# Tuning a helical minibinder against a bacterial TIR domain

The target, a bacterial TIR domain-containing protein: MMCVGENNLKVFISHYQDDSDIAGQVQHFLKAYHVDAYLDVLDKTLTGDGEALTAHLKAEMNKCTDLLVVVSIGTYQSSWVPFEIGMAAHKDLPTVTYLAQNVRLPEYLDFWPRIRYLEQLRFYVEERRSHERKMKMANESRCYSGVFRMDSVPTTEDFYSDLKRRLIMGR

The starting design, a 64-residue minibinder: MSIKIYDLLYKIIALNPAYEDLAKGFYKFAKFLKKAGKSDEYLEKLAKKMYEITKEQAEKKKKQ

A model of the two together, with the target as the first chain:
Amino acid sequence: MMCVGENNLKVFISHYQDDSDIAGQVQHFLKAYHVDAYLDVLDKTLTGDGEALTAHLKAEMNKCTDLLVVVSIGTYQSSWVPFEIGMAAHKDLPTVTYLAQNVRLPEYLDFWPRIRYLEQLRFYVEERRSHERKMKMANESRCYSGVFRMDSVPTTEDFYSDLKRRLIMGR
Amino acid sequence: MSIKIYDLLYKIIALNPAYEDLAKGFYKFAKFLKKAGKSDEYLEKLAKKMYEITKEQAEKKKKQ
């Protein structure tokens, strides 16, 4: 019964078909840490119709709490990654990238945390759960009814800062 | 946020109302990049790429 809130993480893993091996490893790692993960192949035949892709992303991201984008040479050339990032940003989904190869991130992904090794996924899970706990505590504390307190409510940007710091520190 | 970015986002929505959520998401995305130090010129170039992608998809639909 306790800590039930931390069991509801579900990561939408977006990847190119060529990266399915590493995407599967990411999924396996997350599941070993009790984080559910949905694999979505970015280059599916849905890519021929922008309306269908938009509807698909809305439906599947509504079932998830996070977006993880696997970045590779194929992803670098993809025109659909900005759409996924845009949809995730609209839904306030925490977003991270995973570098499947020794490639440089496209510049538009610089804002989001970058994970380079499977072991670093532990930092992601730990910080994400810490963020969820802070959100739950803020809601339960109930700042005054009818008063919004921006300073006391953790934001997705707070999570990004915390995770980036750990990724740099290596612990 | 520059007037050019707003103009491009409205053009995306004008192509197809189904893109409204994407346009809103891109606006928030651009605000994050601006806070991270990206220039207005960079953001305008990115918004133009988003518009070109959505326009291309709208044109594919007409061709059916």
């Amino acid at each position: 019964m306790m800590c039930v809130g931390e069991n509801n993480l579900k990561v939408f893993i977006s990847h190119y078909q060529d990266d399915s091996d590493i995407a599967g490893q990411v999924q396996h790692f997350l599941k070993a840490y009790h984080v559910d993960a949905y694999l979505d192949v970015l280059d599916k035949t849905l890519t021929g119709d922008g309306e269908a892709l938009t509807a698909h992303l809305k439906a599947e991201m509504n079932k998830c709490t996070d977006l993880l984008v696997v970045v590779s040479i194929g992803t670098y050339q993809s025109s659909w990654v900005p759409f996924e990032i845009g949809m995730a940003a609209h839904k306030d989904l925490p977003t991270v990238t995973y570098l499947a190869q020794n490639v440089r991130l496209p510049e538009y992904l610089d804002f989001w945390p970058r994970i380079r090794y499977l072991e670093q996924l532990r930092f992601y899970v730990e910080e994400r759960r810490s963020h969820e706990r802070k959100m739950k505590m803020a809601n339960e504390s109930r700042c005054y009814s009818g008063v919004f307190r921006m300073d006391s409510v953790p934001t997705t940007e707070d999570f990004y800062s915390d995770l980036k710091r750990r990724l740099i520190m290596g612990r | 946020m520059s007037i050019k970015i707003y103009d491009l986002l409205y053009k995306i929505i004008a192509l197809n109302p189904a893109y409204e959520d994407l346009a809103k998401g891109f606006y928030k995305f651009a605000k994050f990049l601006k806070k991270a130090g990206k220039s207005d010129e960079y953001l305008e170039k990115l918004a133009k790429k988003m518009y070109e992608i959505t326009k291309e998809q709208a044109e594919k639909k007409k061709k059916q």

The site on the target is mostly helical. It combines the stretch from L46 to K58, the stretch from Q77 to H90, and a segment from E107 to W112, mixing aromatic, polar and charged side chains.

Every structure and binding effect here comes from computation, not experiment. Each round changes one binder residue in the current lead, the best design so far.

## Round 1: F29L

F29 sits in the binder's second helix. The starting design has no reliable modelled pose, so no contacts can be assigned to it.

With leucine, predicted affinity is higher, and F29L becomes the current lead. The binder now settles on the target, with L29 against target P82 and W112. A smaller hydrophobic side chain may fit this spot more easily than a rigid ring.

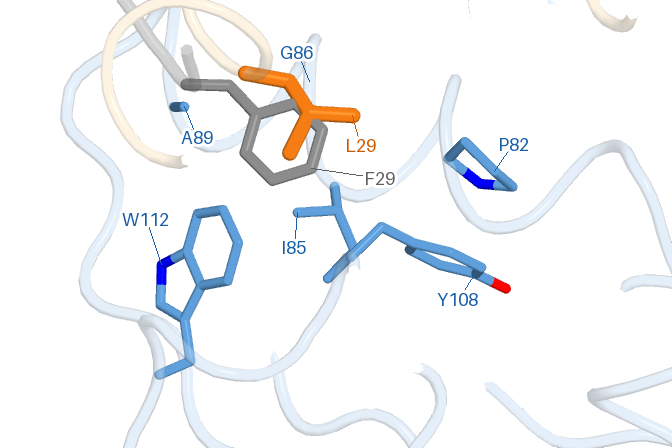
F29L near target P82, Y108 and W112, with the old side chain in gray, the new one in orange and target residues in blue. In every panel, a dashed line is a polar contact in that particular model; only those that persist from model to model count as bonds in the text.

## Round 2: K35H

Further along helix 2, binder K35 forms a salt bridge with target E157.

Histidine gives lower predicted affinity, so K35 stays. H35 makes no lasting contact with the target. Shorter and mostly uncharged at neutral pH, it is probably a poor substitute for lysine as a glutamate's partner.

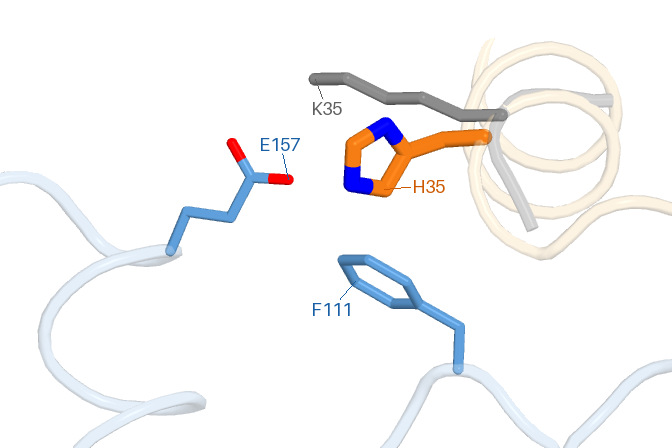
K35H with target F111 and E157.

## Round 3: I53L

I53, in the binder's third helix, rests against target S79 and W80.

Predicted affinity is lower for the leucine variant, and the lead keeps its isoleucine. L53 holds both contacts and also reaches target F83, so the contacts alone do not explain the loss. Touching more residues need not mean fitting better.

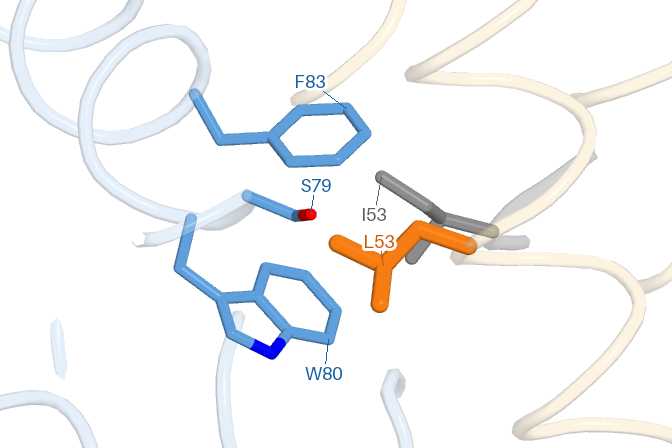
I53L with target S79, W80 and F83.

## Round 4: Y19K

Binder Y19, early in helix 2, lies against target G50 and E51.

Predicted affinity is about the same with lysine, and the change is not kept. K19 has no steady partner, despite the acidic E51 that tyrosine touched, and the pose shifts. Binder D21 gains a hydrogen bond and packing with target T54, and binder K28 meets target G86. Meanwhile, binder N16, L22 and K24 lose touch with target E51, T54 and H90, respectively. The gains and losses may roughly cancel.

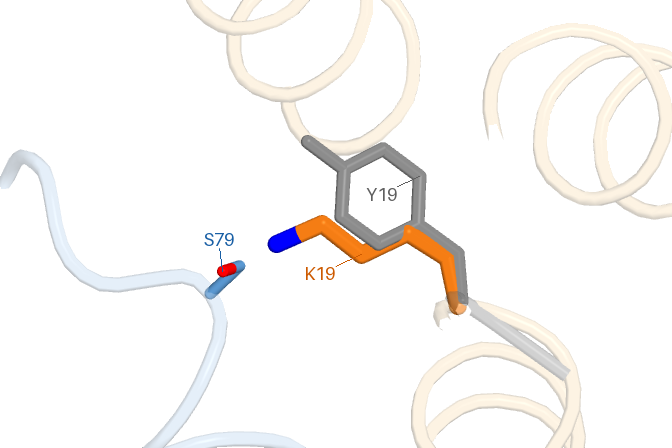
Y19K with target S79, the old binder superimposed on the new pose.

## Round 5: L22M

L22, on binder helix 2, nestles against target T54, F83 and M87.

Methionine leaves predicted affinity lower, and L22 remains. The variant has no dependable pose from which to read contacts. Hydrophobicity alone seems insufficient here; leucine's compact, branched shape may matter too.

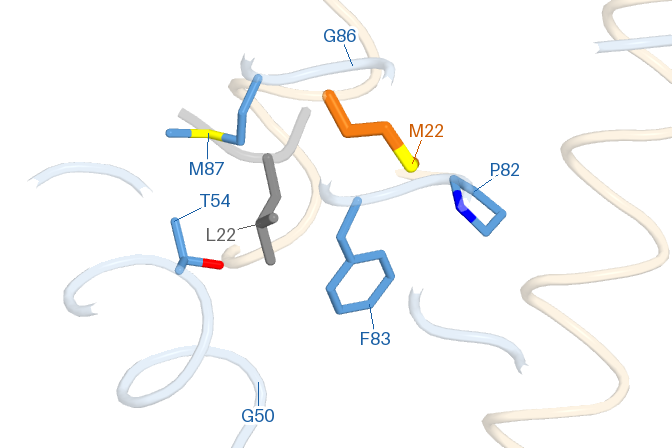
L22M with target T54, F83 and M87 among the surrounding residues.

## Round 6: D21S

Next door, binder D21 pairs with target K58 in a salt bridge.

The serine variant is lower in predicted affinity and is set aside. Its placement on the target is uncertain. Serine can form hydrogen bonds but has no negative charge to offer the lysine, which is the likely cost.

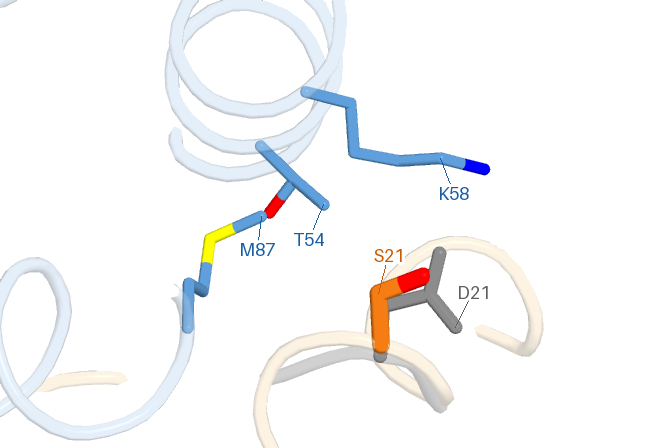
D21S with target T54, K58 and M87.

## Round 7: A18R

Near the start of helix 2, the methyl group of binder A18 touches target E51.

Arginine brings lower predicted affinity, so alanine stays. No clear pose emerges. A positive charge beside a glutamate looks attractive on paper, but a spot where alanine already meets the target may lack room for such a long side chain.

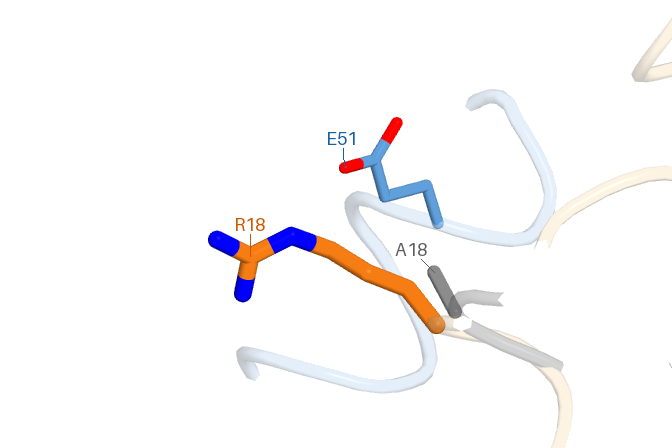
A18R with target E51.

## Round 8: K61V

Toward the end of helix 3, binder K61 makes a salt bridge with target E51.

Predicted affinity comes out lower with valine, and the lead is unchanged. Again the binder cannot be placed with confidence. Valine removes the charge pairing and is less favorable in a helix, and either effect could contribute.

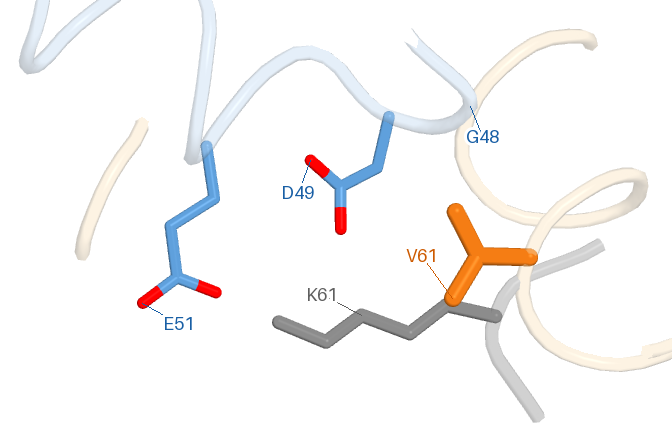
K61V with target G48, D49 and E51.

## Round 9: L29E

Binder L29, introduced in round 1, sits against target P82 and W112.

With glutamate, predicted affinity is far lower, and leucine is retained. The variant lacks a reliable pose. Pressing a carboxylate against proline and tryptophan would probably strip away its water without supplying a countercharge. Taken with round 1, this suggests that the position suits a nonpolar side chain of moderate size.

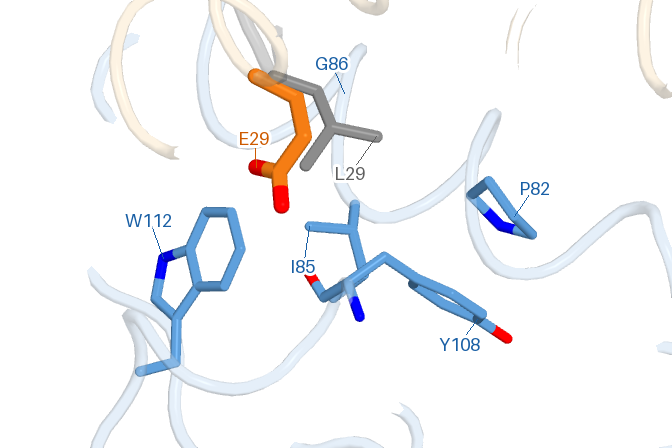
L29E with target P82, Y108 and W112, the variant superimposed on the earlier design's pose.

## Round 10: I53F

Binder position 53 still holds isoleucine, in contact with target S79 and W80.

Phenylalanine gives higher predicted affinity, and I53F joins F29L in the current lead. F53 keeps both partners and adds target F83. Elsewhere, binder Y19 loses contact with target E51, and binder Q57 with target W80.

Leucine reached the same three residues in round 3 and fared worse, so the contact list cannot be the explanation. A broad, flat ring may simply fit the aromatic surface of W80 and F83 better.

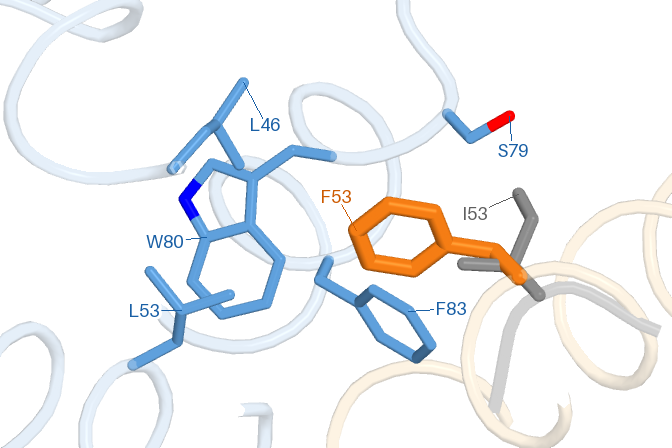
I53F with target S79, W80 and F83 among the nearby residues.

## Round 11: M50Q

One turn earlier on helix 3, binder M50 leans on target P82 and F83.

Predicted affinity is higher with glutamine, so M50Q is carried forward. Q50 preserves both contacts and adds a hydrogen bond to the backbone of target S79, while binder F26 comes into contact with target F83. Glutamine is close to methionine in length, which probably lets it cover the same surface while its amide finds a polar partner.

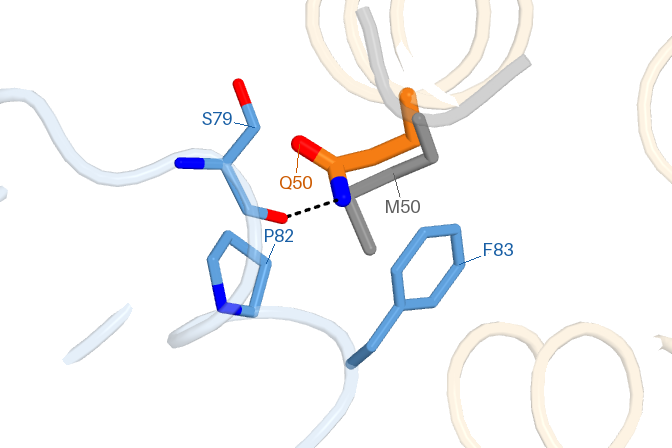
M50Q with target S79, P82 and F83.

## Round 12: L46K

The binder's L46, also on helix 3, is in contact with target Y108.

Lysine makes predicted affinity much lower, and the change is dropped. There is no trustworthy pose to inspect. The charge may be poorly tolerated against the tyrosine ring, or the leucine may help hold the binder's own helices together.

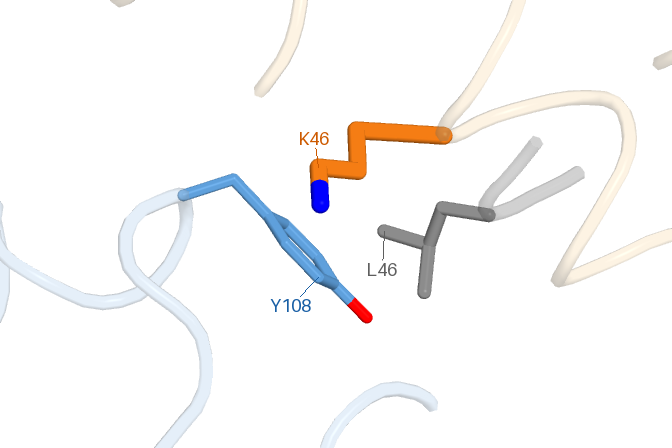
Binder change L46K with target Y108.

## Round 13: L22E

In the current lead, binder L22 touches target T54, W80 and F83.

The glutamate variant has far lower predicted affinity, so L22 stays. Its pose is unresolved. A charge is likely costly against this largely nonpolar patch. Methionine's milder loss in round 5 fits a position that depends on both hydrophobic character and shape.

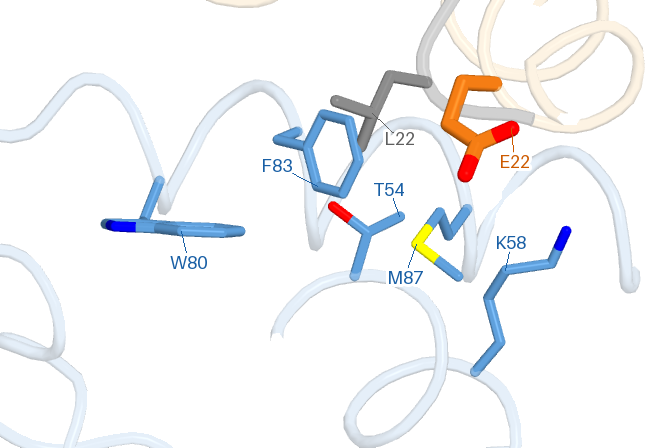
L22E with target T54, K58, W80, F83 and M87.

## Round 14: F53Y

Going into this round, binder F53 is modelled against target S79 and W80.

Adding a hydroxyl results in lower predicted affinity, and the lead keeps phenylalanine. Y53 leaves those partners, forming a hydrogen bond to the backbone of target Y76 and resting on target Q77. The pose shifts too. Binder D21 and K28 gain contacts with target T54 and G86, but binder N16, L22 and F26 lose theirs with target E51, T54 and F83.

The hydroxyl may draw the ring away from W80, with the new hydrogen bond failing to repay the lost packing.

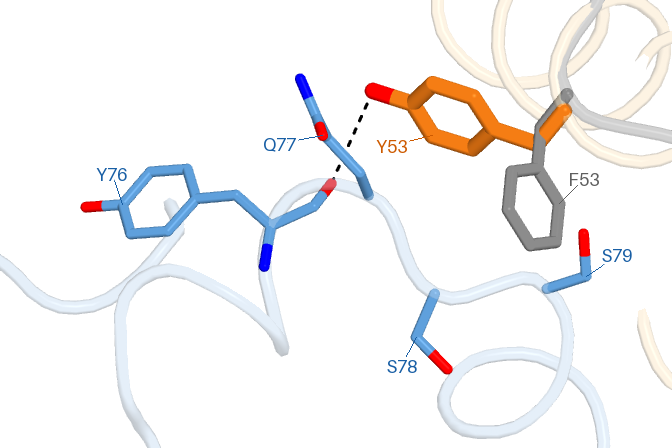
F53Y with target Y76, Q77, S78 and S79, the old binder superimposed on the new pose.

## Round 15: F32I

On helix 2, binder F32 contacts target A89, F111 and W112.

Isoleucine yields higher predicted affinity, and F32I enters the current lead. I32 stays against F111 and W112 but no longer reaches A89. The contacts do not account for the gain, though a smaller side chain might sit more comfortably here, as it seems to at neighboring position 29.

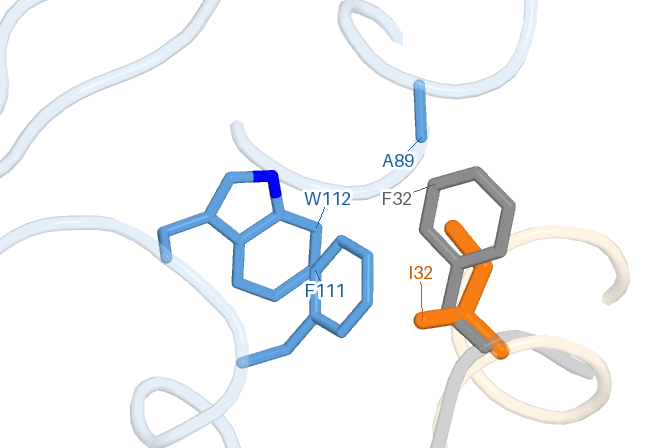
F32I with target A89, F111 and W112.

## Round 16: Y42F

Binder Y42, early in helix 3, lies against target E107 and forms a hydrogen bond with the backbone of target Y108.

Predicted affinity is essentially unchanged with phenylalanine, and the lead retains Y42. F42 lacks the hydrogen bond but packs against both E107 and Y108. That packing may compensate, or the bond may contribute little.

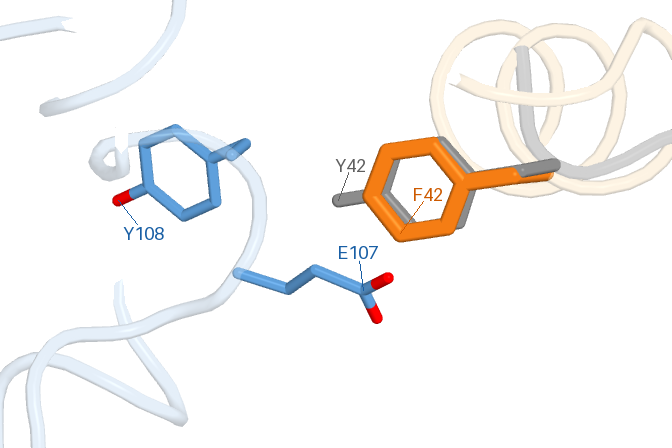
Y42F with target E107 and Y108.

## The final design

The best design carries F29L + F32I + M50Q + I53F. Its predicted affinity is far higher than that of the start, and its interface is modelled with confidence.

Its sequence: MSIKIYDLLYKIIALNPAYEDLAKGFYKLAKILKKAGKSDEYLEKLAKKQYEFTKEQAEKKKKQ

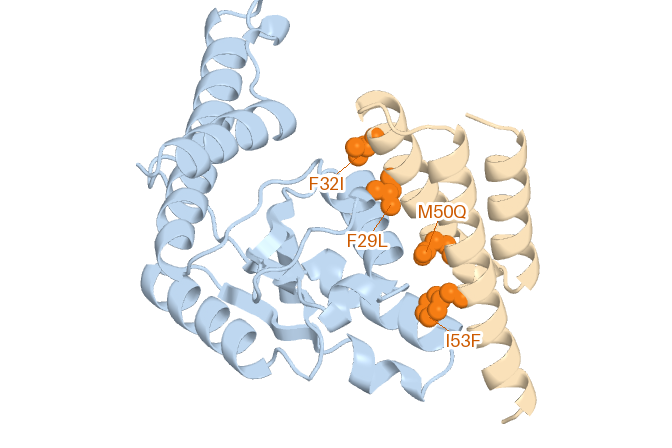
The final complex, with the target in pale blue, the binder in pale orange and the side chains that differ from the start as orange spheres.

## What this target wants from a binder

The predictions favor a hydrophobic center built from binder helices 2 and 3. Around target W80 and F83, that means leucine at binder position 22 and phenylalanine at 53, supported by F26. Beside target P82, F111 and W112, aliphatic side chains do better than phenylalanine: leucine at 29 and isoleucine at 32. Leucine is also preferred to lysine at 46.

Polar groups are favored where they have a partner and preserve the packing. Binder Q50 bonds to the backbone of target S79 while still covering P82 and F83. Around the center, binder D21 pairs with target K58, and binder K61 with target D49 and E51. Binder K38 pairs with target E107 and D110, although no round tests it. Lysine is preferred to histidine at 35, while position 42 accepts tyrosine or phenylalanine and position 19 tolerates lysine with a shift in pose.

The predictions argue most strongly against charges at binder positions 22, 29 and 46. They also disfavor a bulky arginine at 18, removing the charges at 21 and 61, and even the conservative swaps to methionine at 22 or to leucine or tyrosine at 53.